# Substitutions in a minibinder against Brassica BnaC04g27180D

Target, the Brassica protein BnaC04g27180D: MIRCVFCGERNETREHSFFACPYSYTIWDRVASRFIGRRINPDWSDMLRLVCGGAYSLMDQILIRLLFQVVVYHVWRERNLRRHQQGIKGKDQLVCMVSKAVKNRISSLGYKDHHRLEGLMRRWFEVFG

Starting binder: MNPMTKAQEKELKALYKQEAKDIRALAASPGGLSPEPFARYLKSSDDAIGFLVRFLEEQAKNQ

All structures and binding effects here are computed predictions, not measurements.

## Variant 1

Problem: Would the binder's E19D variant bind the target more weakly or more strongly than the starting design?

Solution: Much more weakly, the prediction suggests. In the binder's first helix, E19 hydrogen-bonds to target Q69 and forms a salt bridge with target R105. D19 leaves the binder without a reliable placement. Aspartate keeps the charge but is probably too short.

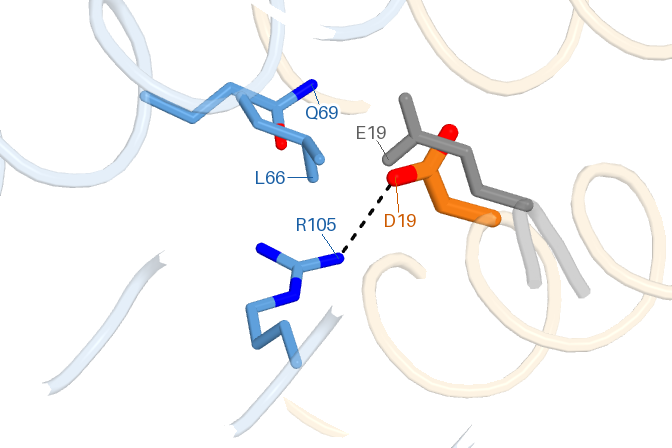
E19D near target L66, Q69 and R105, with the old side chain gray, the new orange and target residues blue. Each close-up shows one of several predicted models, with close polar atoms joined by dashes; the text goes by what most predictions agree on, which may be fewer bonds.

## Variant 2

Problem: Could A28N+S29R weaken the interaction?

Solution: Yes, it is predicted to. Binder A28 grazes target H114, and the backbone of loop residue S29 hydrogen-bonds to target R116. The variant cannot be placed confidently. An arginine near R116 might be repelled, but neither substitution is tested alone.

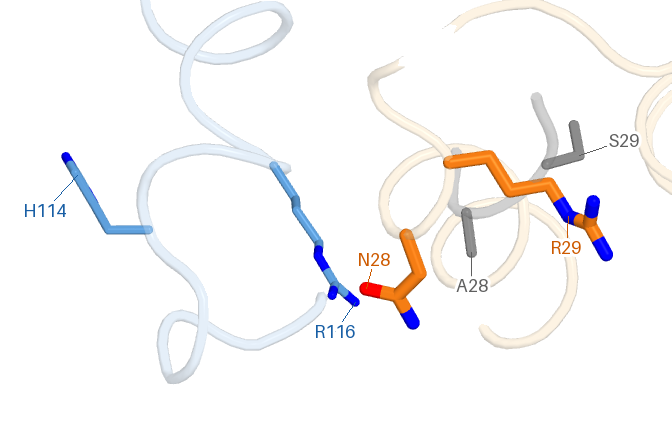
A28N+S29R near target H114 and R116.

## Variant 3

Problem: Is L42F likely to gain or lose affinity?

Solution: It is predicted to lose affinity. L42, in the binder's second helix, only brushes target Q61 and R65, yet F42 leaves the binding arrangement uncertain. The ring may be too bulky here.

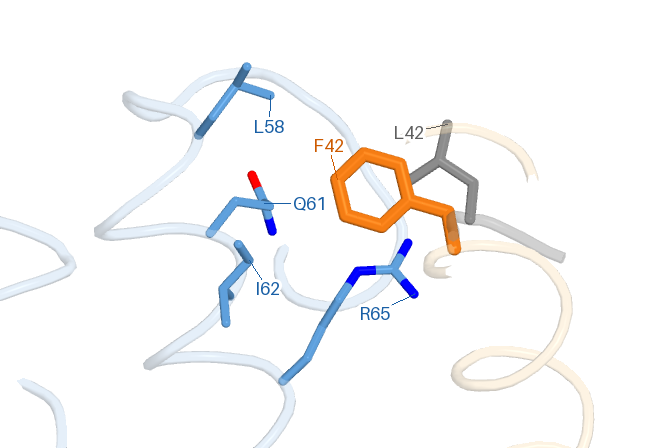
L42F near target L58, Q61, I62 and R65.

## Variant 4

Problem: Imagine the starting binder with only L33Y. How would its affinity compare?

Solution: Predicted affinity is higher, making this the best design so far. Binder loop residue L33 has no consistent target contact, whereas Y33 grazes target R116 and the neighboring G32 backbone gains a hydrogen bond to it. Tyrosine may help position the loop.

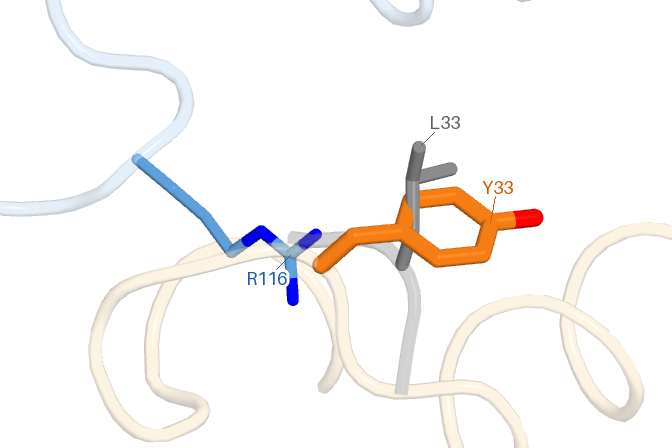
L33Y near target R116.

## Variant 5

Problem: Would Y16Q+A20S bind more weakly or more strongly than the best design so far?

Solution: More strongly in the model, so both substitutions are kept. In the first helix, Y16 rests against target Q69 and R105. Q16 hydrogen-bonds to both, with a backbone bond in the case of R105. Binder A20 only skims target L109, while S20 hydrogen-bonds to R105. Polar partners plausibly suit this polar patch, though neither substitution can take sole credit.

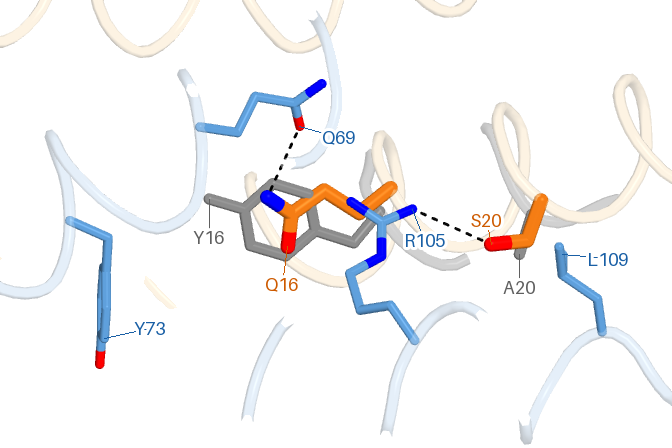
Y16Q+A20S near target Q69, Y73, R105 and L109.

## Variant 6

Problem: Could L56I weaken the interaction?

Solution: Probably not; predicted binding stays similar, and L56 is retained. This second-helix leucine nestles among target R14, F18, W44 and W76. Isoleucine keeps those contacts and adds target V72, which binder L52 loses. Either hydrophobic shape seems to fit.

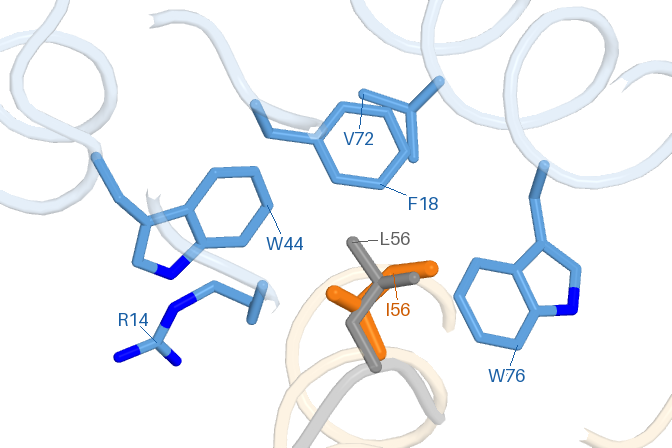
L56I near target R14, F18, W44, V72 and W76.

## Variant 7

Problem: Is G32F+Y33F likely to gain or lose affinity?

Solution: A large loss is predicted. Binder F32 leans on target R116, which G32 only grazes, and F33 keeps the contact that Y33 now makes with target L58. Binder L26, however, loses L58. The loop may need glycine's flexibility or tyrosine's hydroxyl; this pair cannot distinguish them.

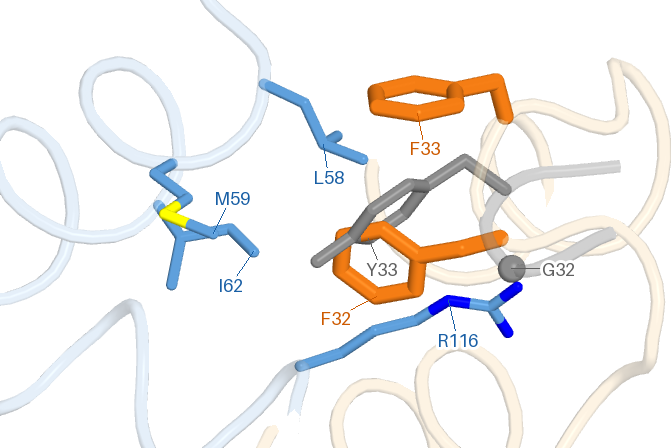
G32F+Y33F near target L58, M59, I62 and R116.

## Variant 8

Problem: Imagine the best design so far with only V53F. How would its affinity compare?

Solution: Predicted affinity is far lower. V53, in the second helix, touches target L48, while F53 also reaches W44 and F68. The extra contacts do not explain the loss, though the large ring may crowd this hydrophobic site.

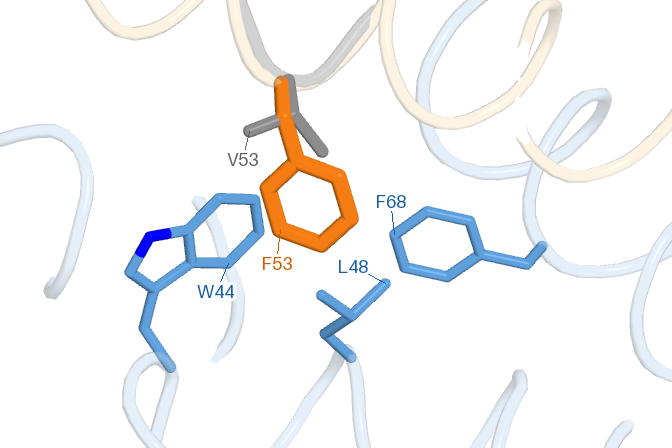
V53F near target W44, L48 and F68.

## Variant 9

Problem: Would Y33K+D46Y bind more weakly or more strongly than the best design so far?

Solution: Much more weakly, by prediction. Binder K33 loses Y33's contact with target L58. In the second helix, D46 forms a salt bridge with target R65; Y46 instead lies against target C52 and hydrogen-bonds to its backbone. Losing the charge pair may be costly, but K33 could contribute too.

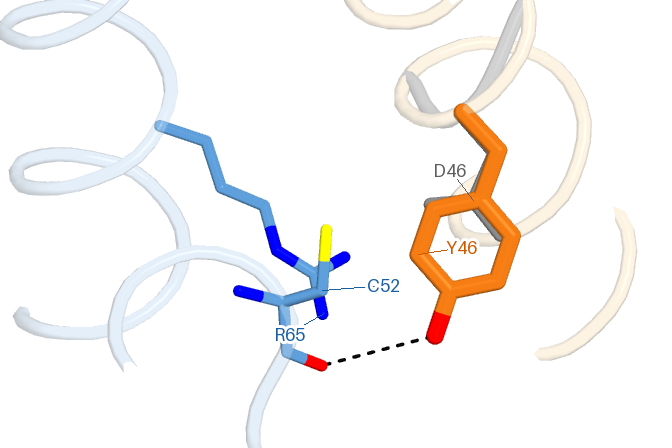
D46Y near target C52 and R65.

## Variant 10

Problem: Could D47E weaken the interaction?

Solution: Unlikely; it is predicted to strengthen it, and is carried forward. Neither residue at this second-helix position consistently touches the target, and binder A27, S29 and Y33 lose contacts, so the interface does not explain the gain. Glutamate's greater preference for helices might stabilize the binder.

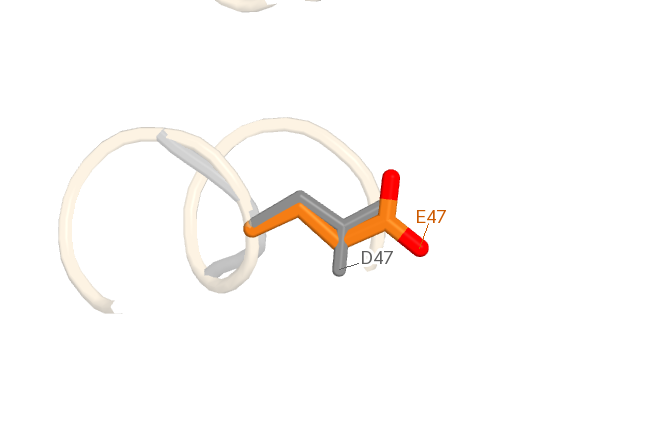
D47E, with no target residue close enough to draw.

## Variant 11

Problem: Is G32D+Y33K likely to gain or lose affinity?

Solution: It is expected to lose affinity. The binder's G32 backbone hydrogen-bonds to target R116, which Y33 also brushes. The variant docks differently, with D32 skimming target R79, N80 and R83, and K33 making no lasting contact. Either substitution could unsettle the loop.

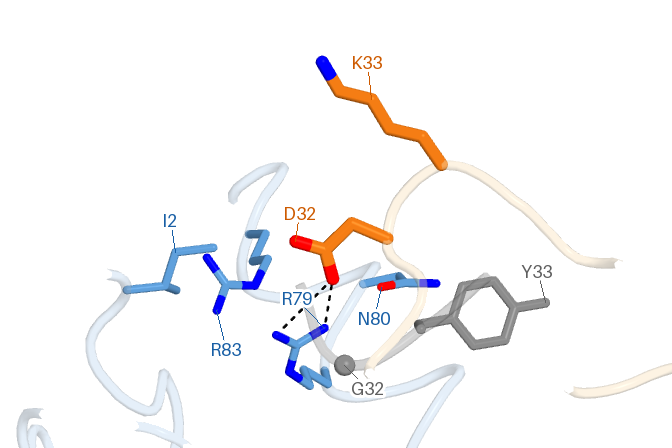
G32D+Y33K near target I2, R79, N80 and R83, with the old binder overlaid on the new pose.

## Variant 12

Problem: Imagine the best design so far with only F55M. How would its affinity compare?

Solution: Predicted affinity is lower. Both side chains reach target W76 from the second helix, but a flat aromatic ring probably suits tryptophan better than flexible methionine does. Binder L12 also loses its contact with target Y73.

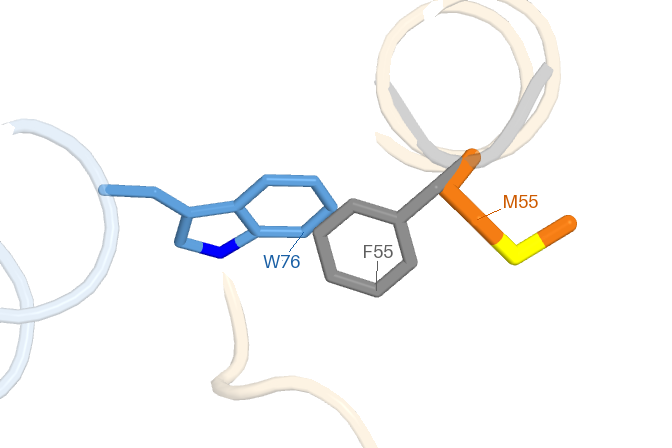
F55M near target W76.

## Variant 13

Problem: Would E57L bind more weakly or more strongly than the best design so far?

Solution: Far more weakly in the model. E57, late in the second helix, forms a salt bridge with target R14, while L57 makes only glancing contact. Removing the arginine's charged partner is the likely cause.

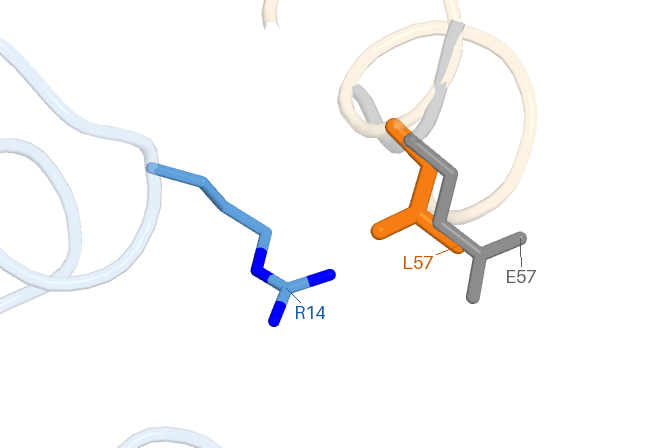
E57L near target R14.

## Variant 14

Problem: Could E19Q weaken the interaction?

Solution: Yes, the predicted loss is large. Binder Q19 keeps the hydrogen bond to target Q69 but loses the salt bridge with R105. Binder Q16 and S20 also lose their hydrogen bonds to this patch. Together with E19D, this suggests that both glutamate's charge and its length matter.

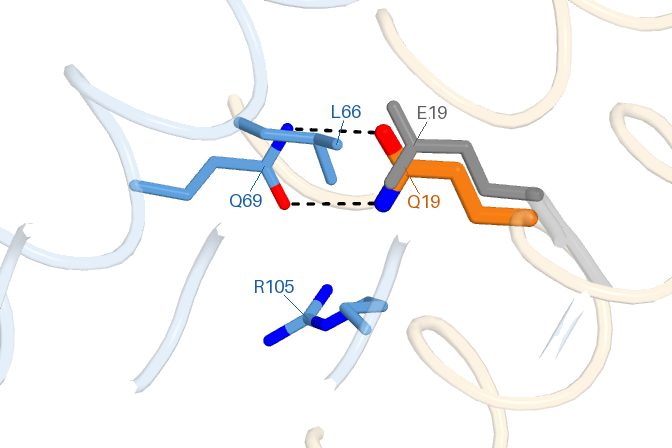
E19Q near target L66, Q69 and R105.

## Variant 15

Problem: Is L26A likely to gain or lose affinity?

Solution: Neither; predicted affinity holds, and L26 stays. This first-helix leucine touches target L58, and its backbone hydrogen-bonds to R116. A26 loses both interactions, but binder Y33 appears to compensate, settling against target L58 and I62 and hydrogen-bonding to the R116 backbone.

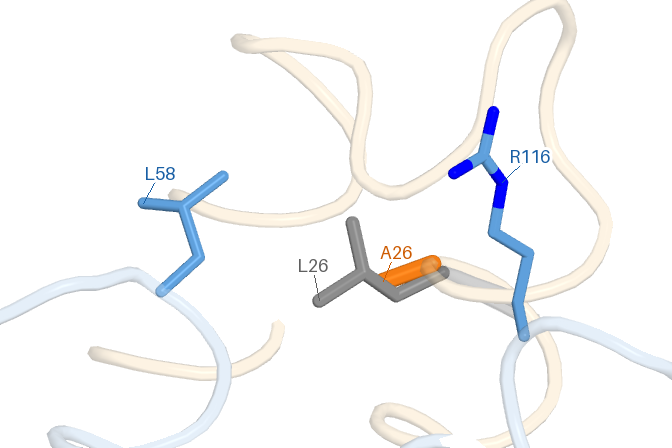
L26A near target L58 and R116.

## Variant 16

Problem: Imagine the best design so far with only Q59P. How would its affinity compare?

Solution: Computed affinity is much lower. Binder Q59 lies against target W76, whereas P59 has no steady contact. Proline lacks a backbone amide hydrogen and probably disrupts the end of the second helix.

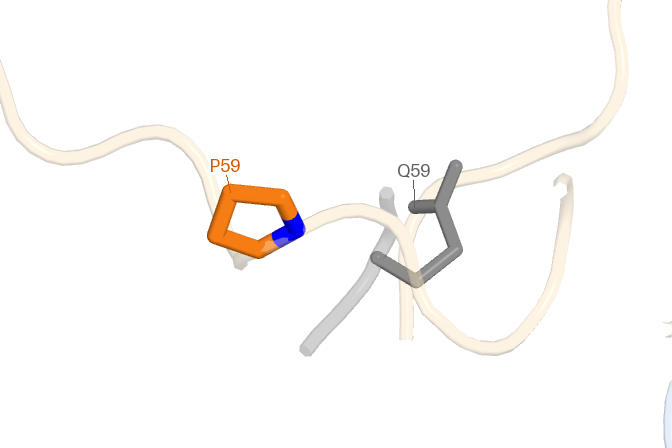
Q59P, with the old binder overlaid on the new pose and no target residue close enough to draw.

## What this target wants

The best design overall is variant 10, carrying Y16Q+A20S+L33Y+D47E. It is predicted to bind far better than the start, with a confidently modelled interface.

Final binder: MNPMTKAQEKELKALQKQESKDIRALAASPGGYSPEPFARYLKSSDEAIGFLVRFLEEQAKNQ

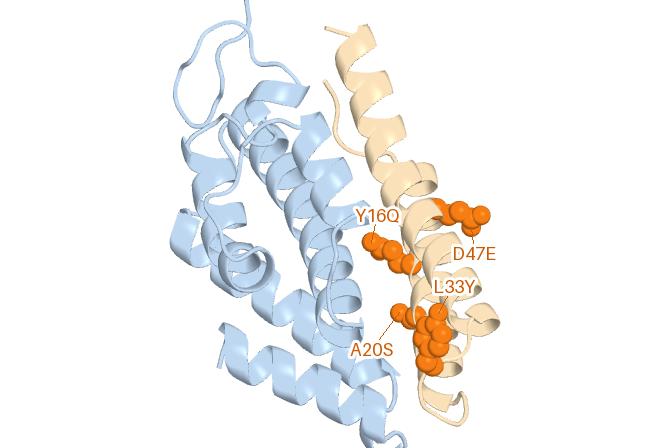
The final complex, with the target pale blue, the binder pale orange and the substituted side chains as orange spheres.

The predictions favor acidic partners for the target's arginines: binder E19 for R105, E57 for R14 and, less certainly, D46 for R65. Around target Q69 and R105, they favor the polar pair Q16 and S20.

Hydrophobic sites appear to reward fit over bulk. The modelled preferences are aromatic F55 against target W76, leucine or isoleucine at binder position 56, and V53 and L42 rather than phenylalanine. Binder I23, F38, I49 and L52 also line the interface but are untested. The binder loop near target R116 does best with G32 and Y33, while L26 can shrink to alanine. Away from the interface, binder E47 is favored over aspartate.

The predictions argue against shortening or neutralizing binder E19, making position 57 hydrophobic, placing proline at 59, or using the bulky or charged pairs tried in and beside the loop.